# A minibinder for Arabidopsis AIG2-like protein D

Target, AIG2-like protein D from Arabidopsis thaliana: MSGTVTMHSVFVYGSLMADDVVRLLLNRIPQTASATLPDFHRFSIKGRVYPAIIPAKSDKVSGKVLFGITDDELNVLDEFEDVEYERENVQVLLTDSSDEKLQTKTYVWAKKDDPDLYGTWDFEEWKQLHMEGFLKMTKEFAEELNLPKSEI

Starting 70-residue binder: QSFAGMSMRELVEVARQLAERAREEAERVAADGSASESEKRRAQSEADINFMFYLKAYRRFERFLAKLLQ

Structure prediction before any mutation:
Amino acid sequence: MSGTVTMHSVFVYGSLMADDVVRLLLNRIPQTASATLPDFHRFSIKGRVYPAIIPAKSDKVSGKVLFGITDDELNVLDEFEDVEYERENVQVLLTDSSDEKLQTKTYVWAKKDDPDLYGTWDFEEWKQLHMEGFLKMTKEFAEELNLPKSEI
Amino acid sequence: QSFAGMSMRELVEVARQLAERAREEAERVAADGSASESEKRRAQSEADINFMFYLKAYRRFERFLAKLLQ
């Protein structure tokens, strides 16, 4: 019973679509596949550079699935996403596999009627304007995760 | 800027100060009639990213303190 290794898949649609961000957080790049998440919309968030998704009938979100995520790696992603998101089970369509259905985890914005959500978040714009600064700060955060308990 | 060697408390305070300075700079640039749209967006991006880092550092420290008090 104890000791069984559980492997997860996670659909990502924002900064985690950038391999460099994933490498900083997990120290590796998992196997991936392109996917769409139906019936969700990807919003911009006032005061944030990263996006949020909320259910939205007849819309869809393009992203990718990270495969082979361990429990420890999932904990890292949970800490990175923090309390602003809730991890949920969803069904995505694997666009390079004839829209094969896959049940996977994703991070949905916790505040469903948040007035700070607006417009449509754009990954190419994020790469152009925000990625360099985001990577710098993510690198500092990842290095800080190993701080000793000497704070006390 | 390197955070290596800082305690958690020191990291949170430095992150707070960096976020505050970046916010002030974004406000200054937003009010500058000669600043381009690109310059305004980049200054705001820097402010948002520094604030994100501050929030993550603060919440991590808060969780650490909560574990010590259990």
């Amino acid at each position: 019973m104890s000791g069984t290794v559980t492997m997860h898949s996670v659909f990502v649609y924002g900064s985690l679509m950038a391999d460099d961000v994933v490498r900083l957080l997990l120290n590796r790049i998992p196997q991936t596949a392109s996917a769409t998440l139906p019936d969700f919309h990807r919003f911009s968030i006032k005061g944030r550079v990263y996006p949020a998704i909320i259910p939205a009938k007849s819309d869809k979100v393009s992203g990718k699935v990270l495969f082979g995520i361990t429990d420890d790696e999932l904990n890292v992603l949970d800490e990175f996403e923090d309390v602003e998101y809730e991890r949920e089970n969803v069904q995505v369509l694997l666009t390079d596999s004839s829209d094969e259905k896959l049940q996977t985890k994703t991070y949905v914005w916790a505040k469903k009627d948040d007035p700070d959500l607006y417009g449509t978040w754009d990954f190419e714009e994020w790469k152009q304007l925000h990625m360099e600064g985001f990577l710098k700060m993510t690198k500092e955060f990842a290095e800080e995760l190993n701080l000793p308990k000497s704070e006390i | 800027q390197s955070f290596a060697g800082m305690s958690m408390r020191e990291l949170v305070e430095v992150a707070r100060q960096l976020a505050e300075r970046a916010r002030e700079e974004a406000e200054r640039v937003a009010a500058d009639g000669s600043a381009s749209e690109s310059e305004k967006r980049r200054a705001q991006s820097e402010a948002d990213i520094n604030f994100m880092f501050y929030l993550k550092a603060y919440r991590r420290f808060e969780r650490f303190l909560a574990k010590l008090l259990q």

All structures and binding outcomes here are computed predictions, not experimental measurements.

The target site has a hydrophobic centre, including Val49, Phe134, Met137 and Phe141, bordered by acidic Glu79, Asp82, Glu125, Glu140 and Glu144. The binder meets it mainly through helix 2. Each design edits the template, the best design so far.

## Phe53 to Gly

Binder Phe53, in helix 2, rests on target Met137 and Phe141. Predicted affinity after the edit stands below the template's. No reliable pose emerges; glycine probably removes hydrophobic packing and loosens the helix.

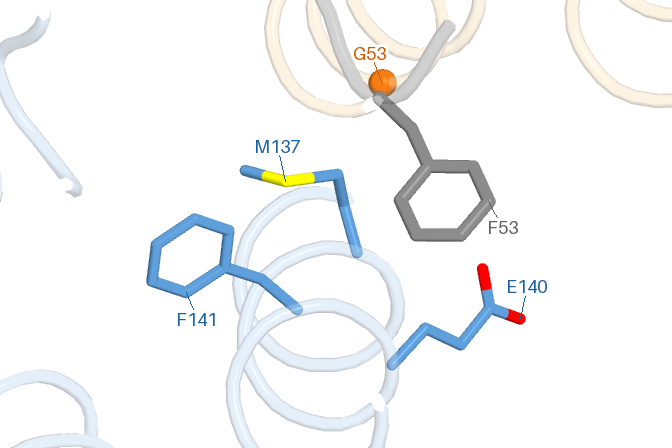
Phe53 to Gly beside target Met137 and Phe141, with the old side chain gray, the new orange and target residues blue. Here and below, any dashes link polar atoms that lie close in one sampled model; some don't hold up in repeat predictions, and the text doesn't count them.

## Phe3 to Tyr, Leu11 to Arg and Phe53 to Gly

Besides Phe53, this design edits the binder's loop residue Phe3 and helix 1 residue Leu11, which touch target Glu140 and Glu144 respectively. Its modelled binding is far weaker than the template's. The pose is uncertain, and the edits' effects cannot be separated.

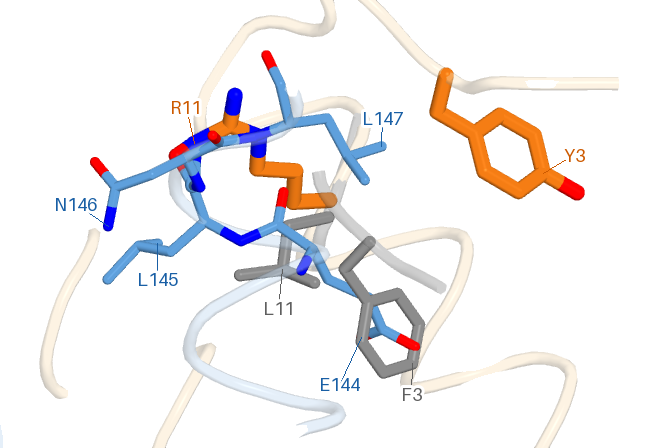
Leu11 to Arg and Phe3 to Tyr near target Glu144 and Leu147, with the old binder overlaid on the new pose.

## Phe53 to Gln

An amide replaces the binder ring lying on target Met137 and Phe141. This variant is expected to lose much affinity. Its placement is unreliable, but both glycine and glutamine suggest that this patch needs a large nonpolar partner.

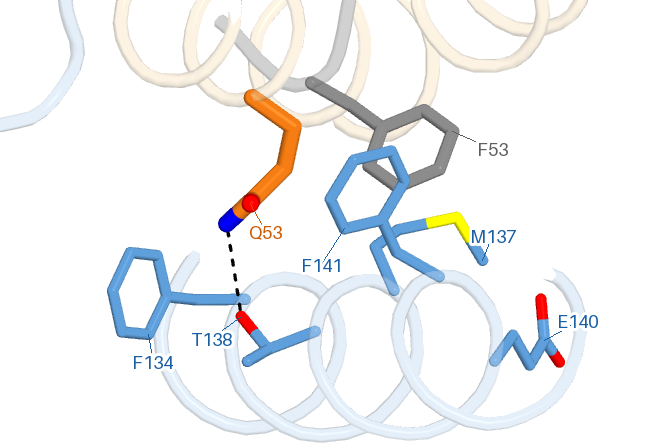
Phe53 to Gln among target Phe134, Met137 and Phe141.

## Ile49 to Tyr

Binder Ile49, in helix 2, nestles among target Val49, Gly133, Phe134 and Met137. In predicted binding, the tyrosine variant greatly underperforms the template. No dependable pose results, perhaps because the ring cannot fit this hollow.

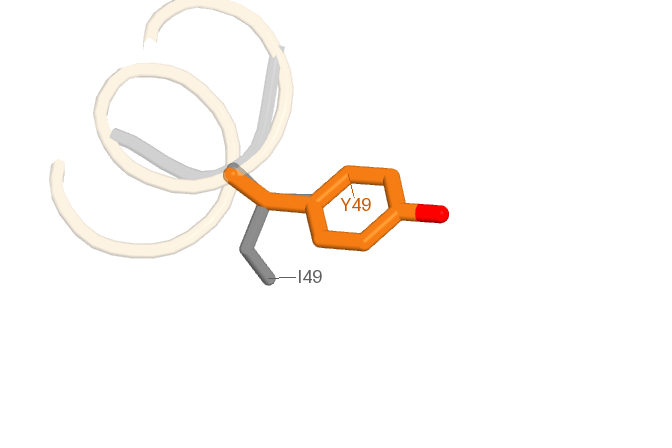
Ile49 to Tyr, with the old binder overlaid on the new pose and no target residue near enough to draw.

## Phe3 to Tyr and Leu18 to Arg

Binder Phe3 touches target Glu140, while Leu18, in helix 1, has no stable contact. Computed affinity stands about level with the template's, so neither edit is kept.

Tyr3 loses contact, while Arg18 forms a salt bridge with target Glu140 and lies against Met137 and Phe141. The pose shifts and binder Arg41 loses its bridge to target Glu125, so gains and losses may cancel.

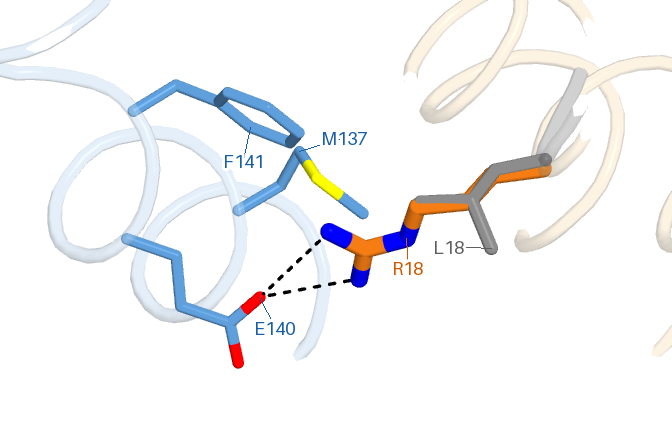
Leu18 to Arg beside target Met137, Glu140 and Phe141.

## Ser7 to Pro, Leu18 to Arg and Phe51 to Arg

These binder residues, in the loop, helix 1 and helix 2 respectively, make no lasting target contact. The variant's predicted binding is stronger, and it becomes the template.

Arg18 pairs with target Glu140, Pro7 stays free, and Arg51 sits near the similarly charged target Arg48. The salt bridge plausibly helps, although no edit is tested alone.

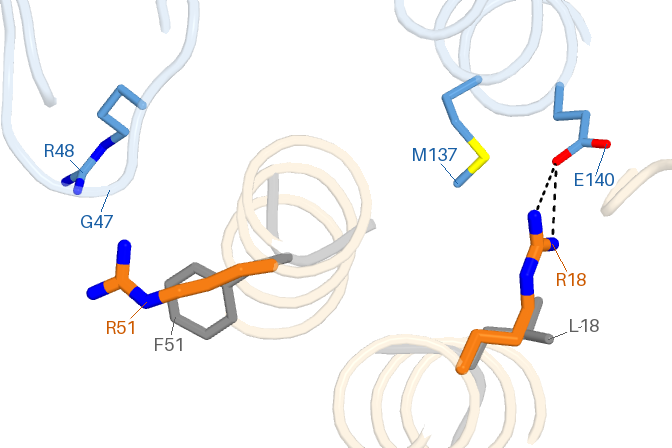
Phe51 to Arg and Leu18 to Arg with target Arg48 and Glu140.

## Phe3 to Asn and Ala57 to Leu

Binder Phe3 now grazes target Glu140 and Glu144, and Ala57, in helix 2, grazes target Phe141. The variant is predicted to gain affinity, and both edits carry forward.

Asn3 makes no stable contact, but Leu57 rests on target Glu144 and binder Arg60 reaches target Phe141. Fuller packing may explain the gain.

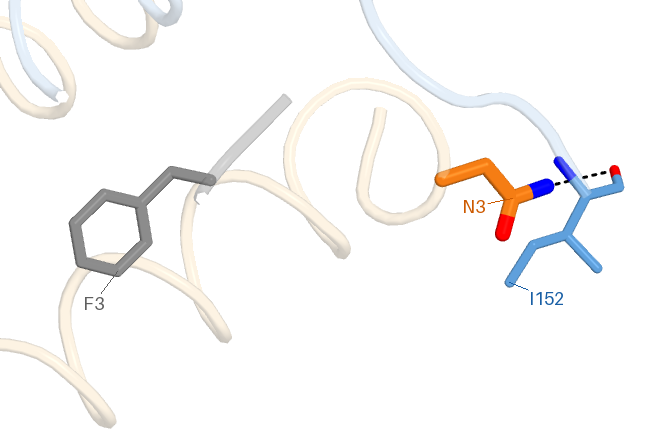
Phe3 to Asn near target Ile152, with the old binder overlaid on the new pose.

## Met6 to Tyr, Pro7 to Gln and Lys56 to Met

Binder loop residues Met6 and Pro7 lack firm contacts; Lys56, in helix 2, hydrogen-bonds to the target's Phe80 backbone and touches Phe141. Modelled binding falls far short of the template's.

Tyr6 stays free and Gln7 meets target Leu147. Met56 touches both phenylalanines but cannot donate the hydrogen bond, a possible cause of the loss.

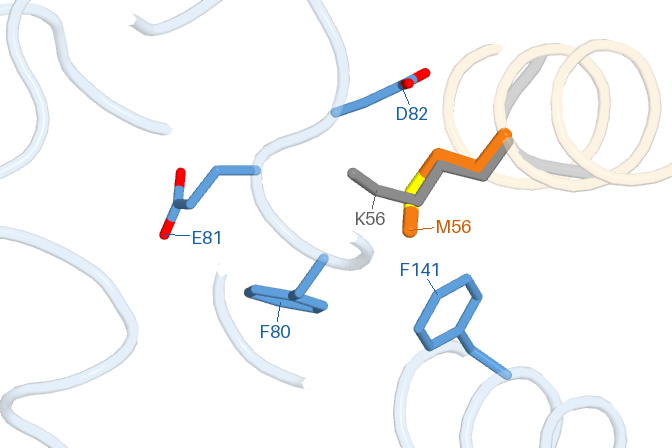
Lys56 to Met beside target Phe80 and Phe141.

## Asn3 to Leu and Asp48 to Gly

Binder Asn3 is unengaged, while Asp48, in helix 2, lies against target Gly47. Predicted affinity after these edits stands far below the template's.

Both new residues only brush the target. The pose shifts and salt bridges to target Glu125 and Asp82 disappear, perhaps because glycine weakens the helix.

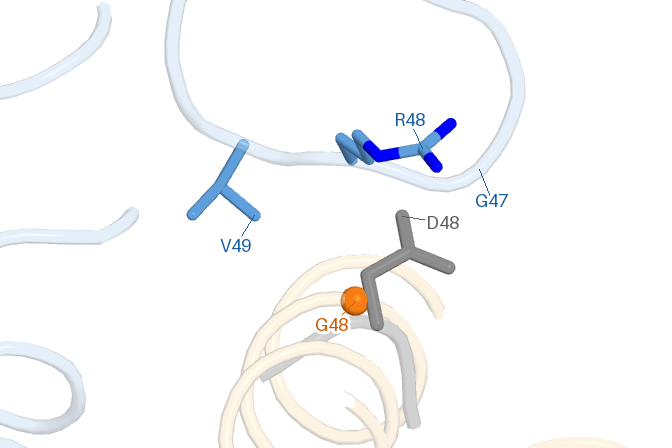
Asp48 to Gly beside target Gly47 and Val49.

## Ile49 to Met

This edit returns to the binder isoleucine seated by target Val49 and Phe134. Computed binding is far weaker than the template's, with no trustworthy pose. Together with tyrosine, methionine suggests that the hollow needs a compact, branched shape as well as hydrophobicity.

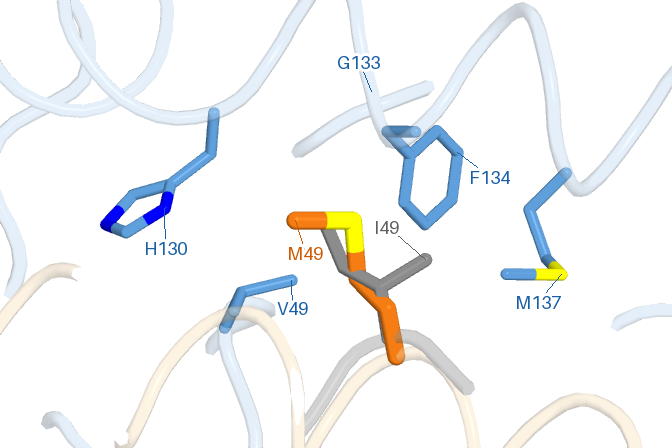
Ile49 to Met among target Val49, Gly133, Phe134 and Met137.

## Ala4 to Leu, Pro7 to Ser and Ser45 to Met

Binder loop residues Ala4 and Pro7 are unengaged; Ser45, in helix 2, hydrogen-bonds to target His130. The variant is expected to lose affinity sharply. Its pose is unresolved, though losing the hydroxyl at position 45 could contribute.

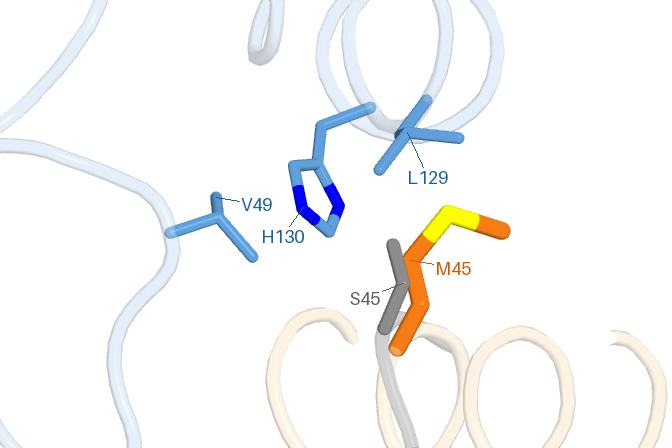
Ser45 to Met beside target Leu129 and His130.

## Asn3 to Phe, Arg41 to Lys and Ser45 to Gln

Alongside Asn3 and Ser45, this design edits binder Arg41, in helix 2, which pairs with target Glu125 and touches Leu129. In predicted binding it greatly underperforms the template.

No reliable pose emerges. Both designs that enlarge Ser45 fare poorly, hinting at limited room, but each carries other edits.

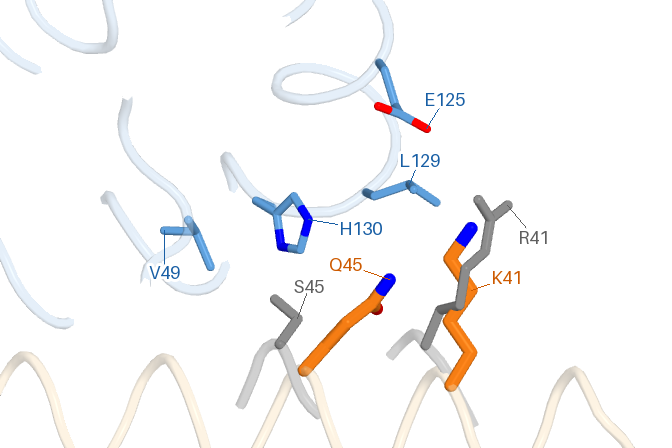
Ser45 to Gln and Arg41 to Lys near target Glu125, Leu129 and His130.

## Lys56 to His and Phe64 to Gln

In binder helix 2, Lys56 bonds to the target's Phe80 backbone and Phe64 touches target Lys149. Modelled affinity stands roughly level with that of the template, which stays.

His56 hydrogen-bonds to target Asp82 and still touches Phe141, while Gln64 makes only glancing contact. Unlike methionine, histidine may compensate with a polar bond of its own.

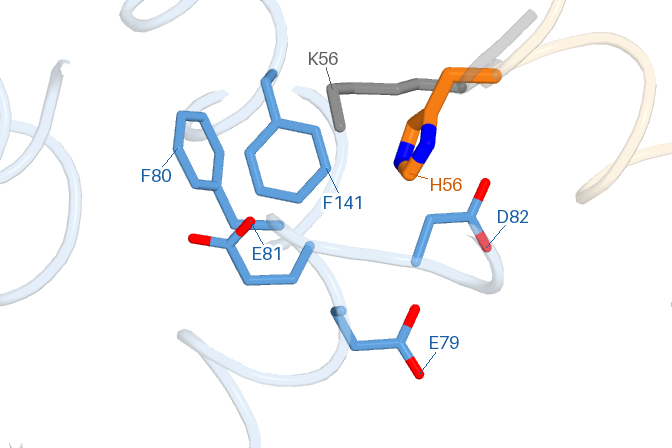
Lys56 to His beside target Phe80, Asp82 and Phe141.

## Asn3 to Tyr and Leu11 to Arg

Binder Asn3 has no stable partner, and Leu11 only brushes target Glu144. This variant's predicted binding is stronger, making it the template.

Arg11 forms a salt bridge with target Glu144, lies along Leu147 and hydrogen-bonds to the Pro148 backbone. Tyr3 touches only lightly, so arginine seems the likelier contributor. Both appeared in the much poorer second design, which lacked Phe53, suggesting that they depend on their context.

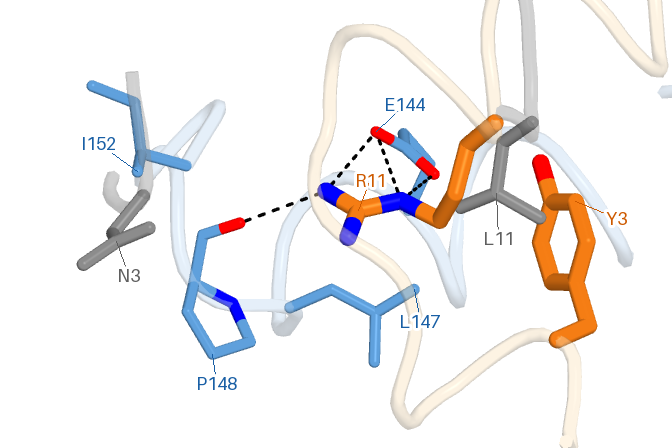
Leu11 to Arg and Asn3 to Tyr with target Glu144, Leu147 and Pro148.

## Arg11 to Tyr, Arg18 to Tyr and Arg42 to Trp

Binder Arg11 and Arg18 pair with target Glu144 and Glu140; Arg42, in helix 2, grazes target Leu129. The variant is predicted to lose much affinity.

Tyr11 touches target Glu144 and bonds to the Glu140 backbone, but Tyr18 and Trp42 find no lasting partners. Removing positive charge opposite these acids is the likely cost.

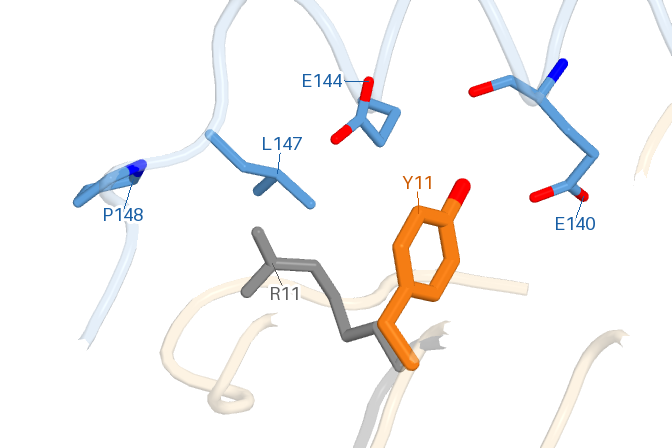
Arg11 to Tyr beside target Glu140 and Glu144.

## Met52 to Ile

Binder Met52, in helix 2, lies against target Tyr50 and Phe134. In computed binding, the variant slightly outperforms the template and replaces it.

Ile52 contacts target Arg48 and Tyr50. Binder Arg51 gains a hydrogen bond to the target's Gly47 backbone, and Tyr3 gains one to target Glu144, although other contacts lapse. The shorter side chain may let the helix settle against the target loop.

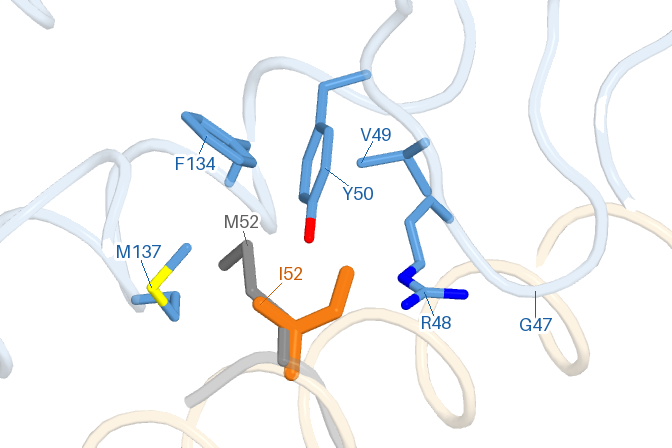
Met52 to Ile among target Arg48, Tyr50 and Phe134.

## Asp48 to Phe and Phe53 to His

Binder Asp48 touches target Gly47, and Phe53 covers target Met137, Glu140 and Phe141. Predicted affinity after these edits stands far below the template's.

Phe48 meets target Gly47 and Val49. His53 hydrogen-bonds to target Glu140 but leaves Phe141. Lost hydrophobic packing fits the other Phe53 replacements, although Phe48 may share responsibility.

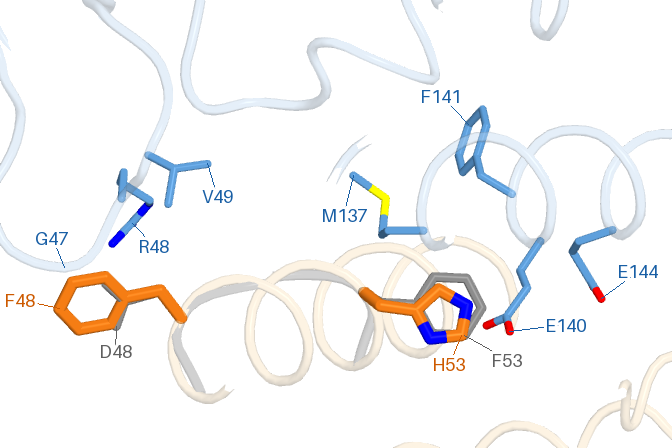
Phe53 to His and Asp48 to Phe with target Gly47, Val49, Glu140 and Phe141.

## The best design and what the target favors

The Met52 to Ile design ranks best, with predicted binding far above the start's. It also carries Phe3 to Tyr, Ser7 to Pro, Leu11 to Arg, Leu18 to Arg, Phe51 to Arg and Ala57 to Leu.

Final sequence: QSYAGMPMRERVEVARQRAERAREEAERVAADGSASESEKRRAQSEADINRIFYLKLYRRFERFLAKLLQ

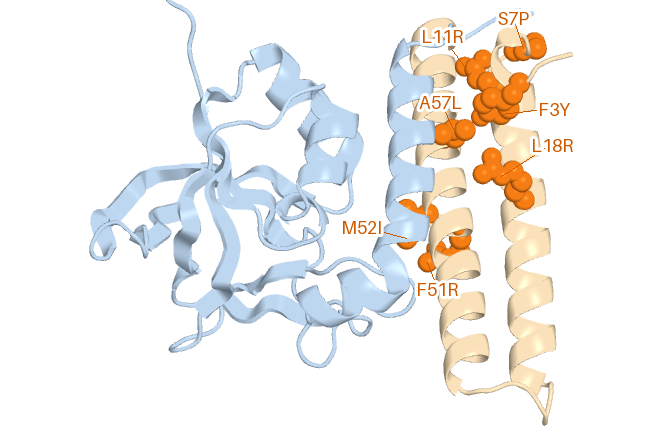
The final complex, with the target pale blue, the binder pale orange and side chains that differ from the start as orange spheres.

The predictions favor a closely fitted hydrophobic centre on binder helix 2: branched Ile49 in the hollow, aromatic Phe53 over target Met137 and Phe141, and, more modestly, Ile52. Less directly, they support leucine at binder position 57, small polar Ser45 and a hydrogen-bond donor at 56.

Around that centre, they favor binder arginines facing target acids: Arg11 with Glu144, Arg18 with Glu140, Arg41 with Glu125, and Arg59, Arg60 and Arg63 near Glu79 and Asp82. They argue against longer or bulkier residues at binder position 49, polar residues at 53, glycine in helix 2, and stripping positive charge from helix 1.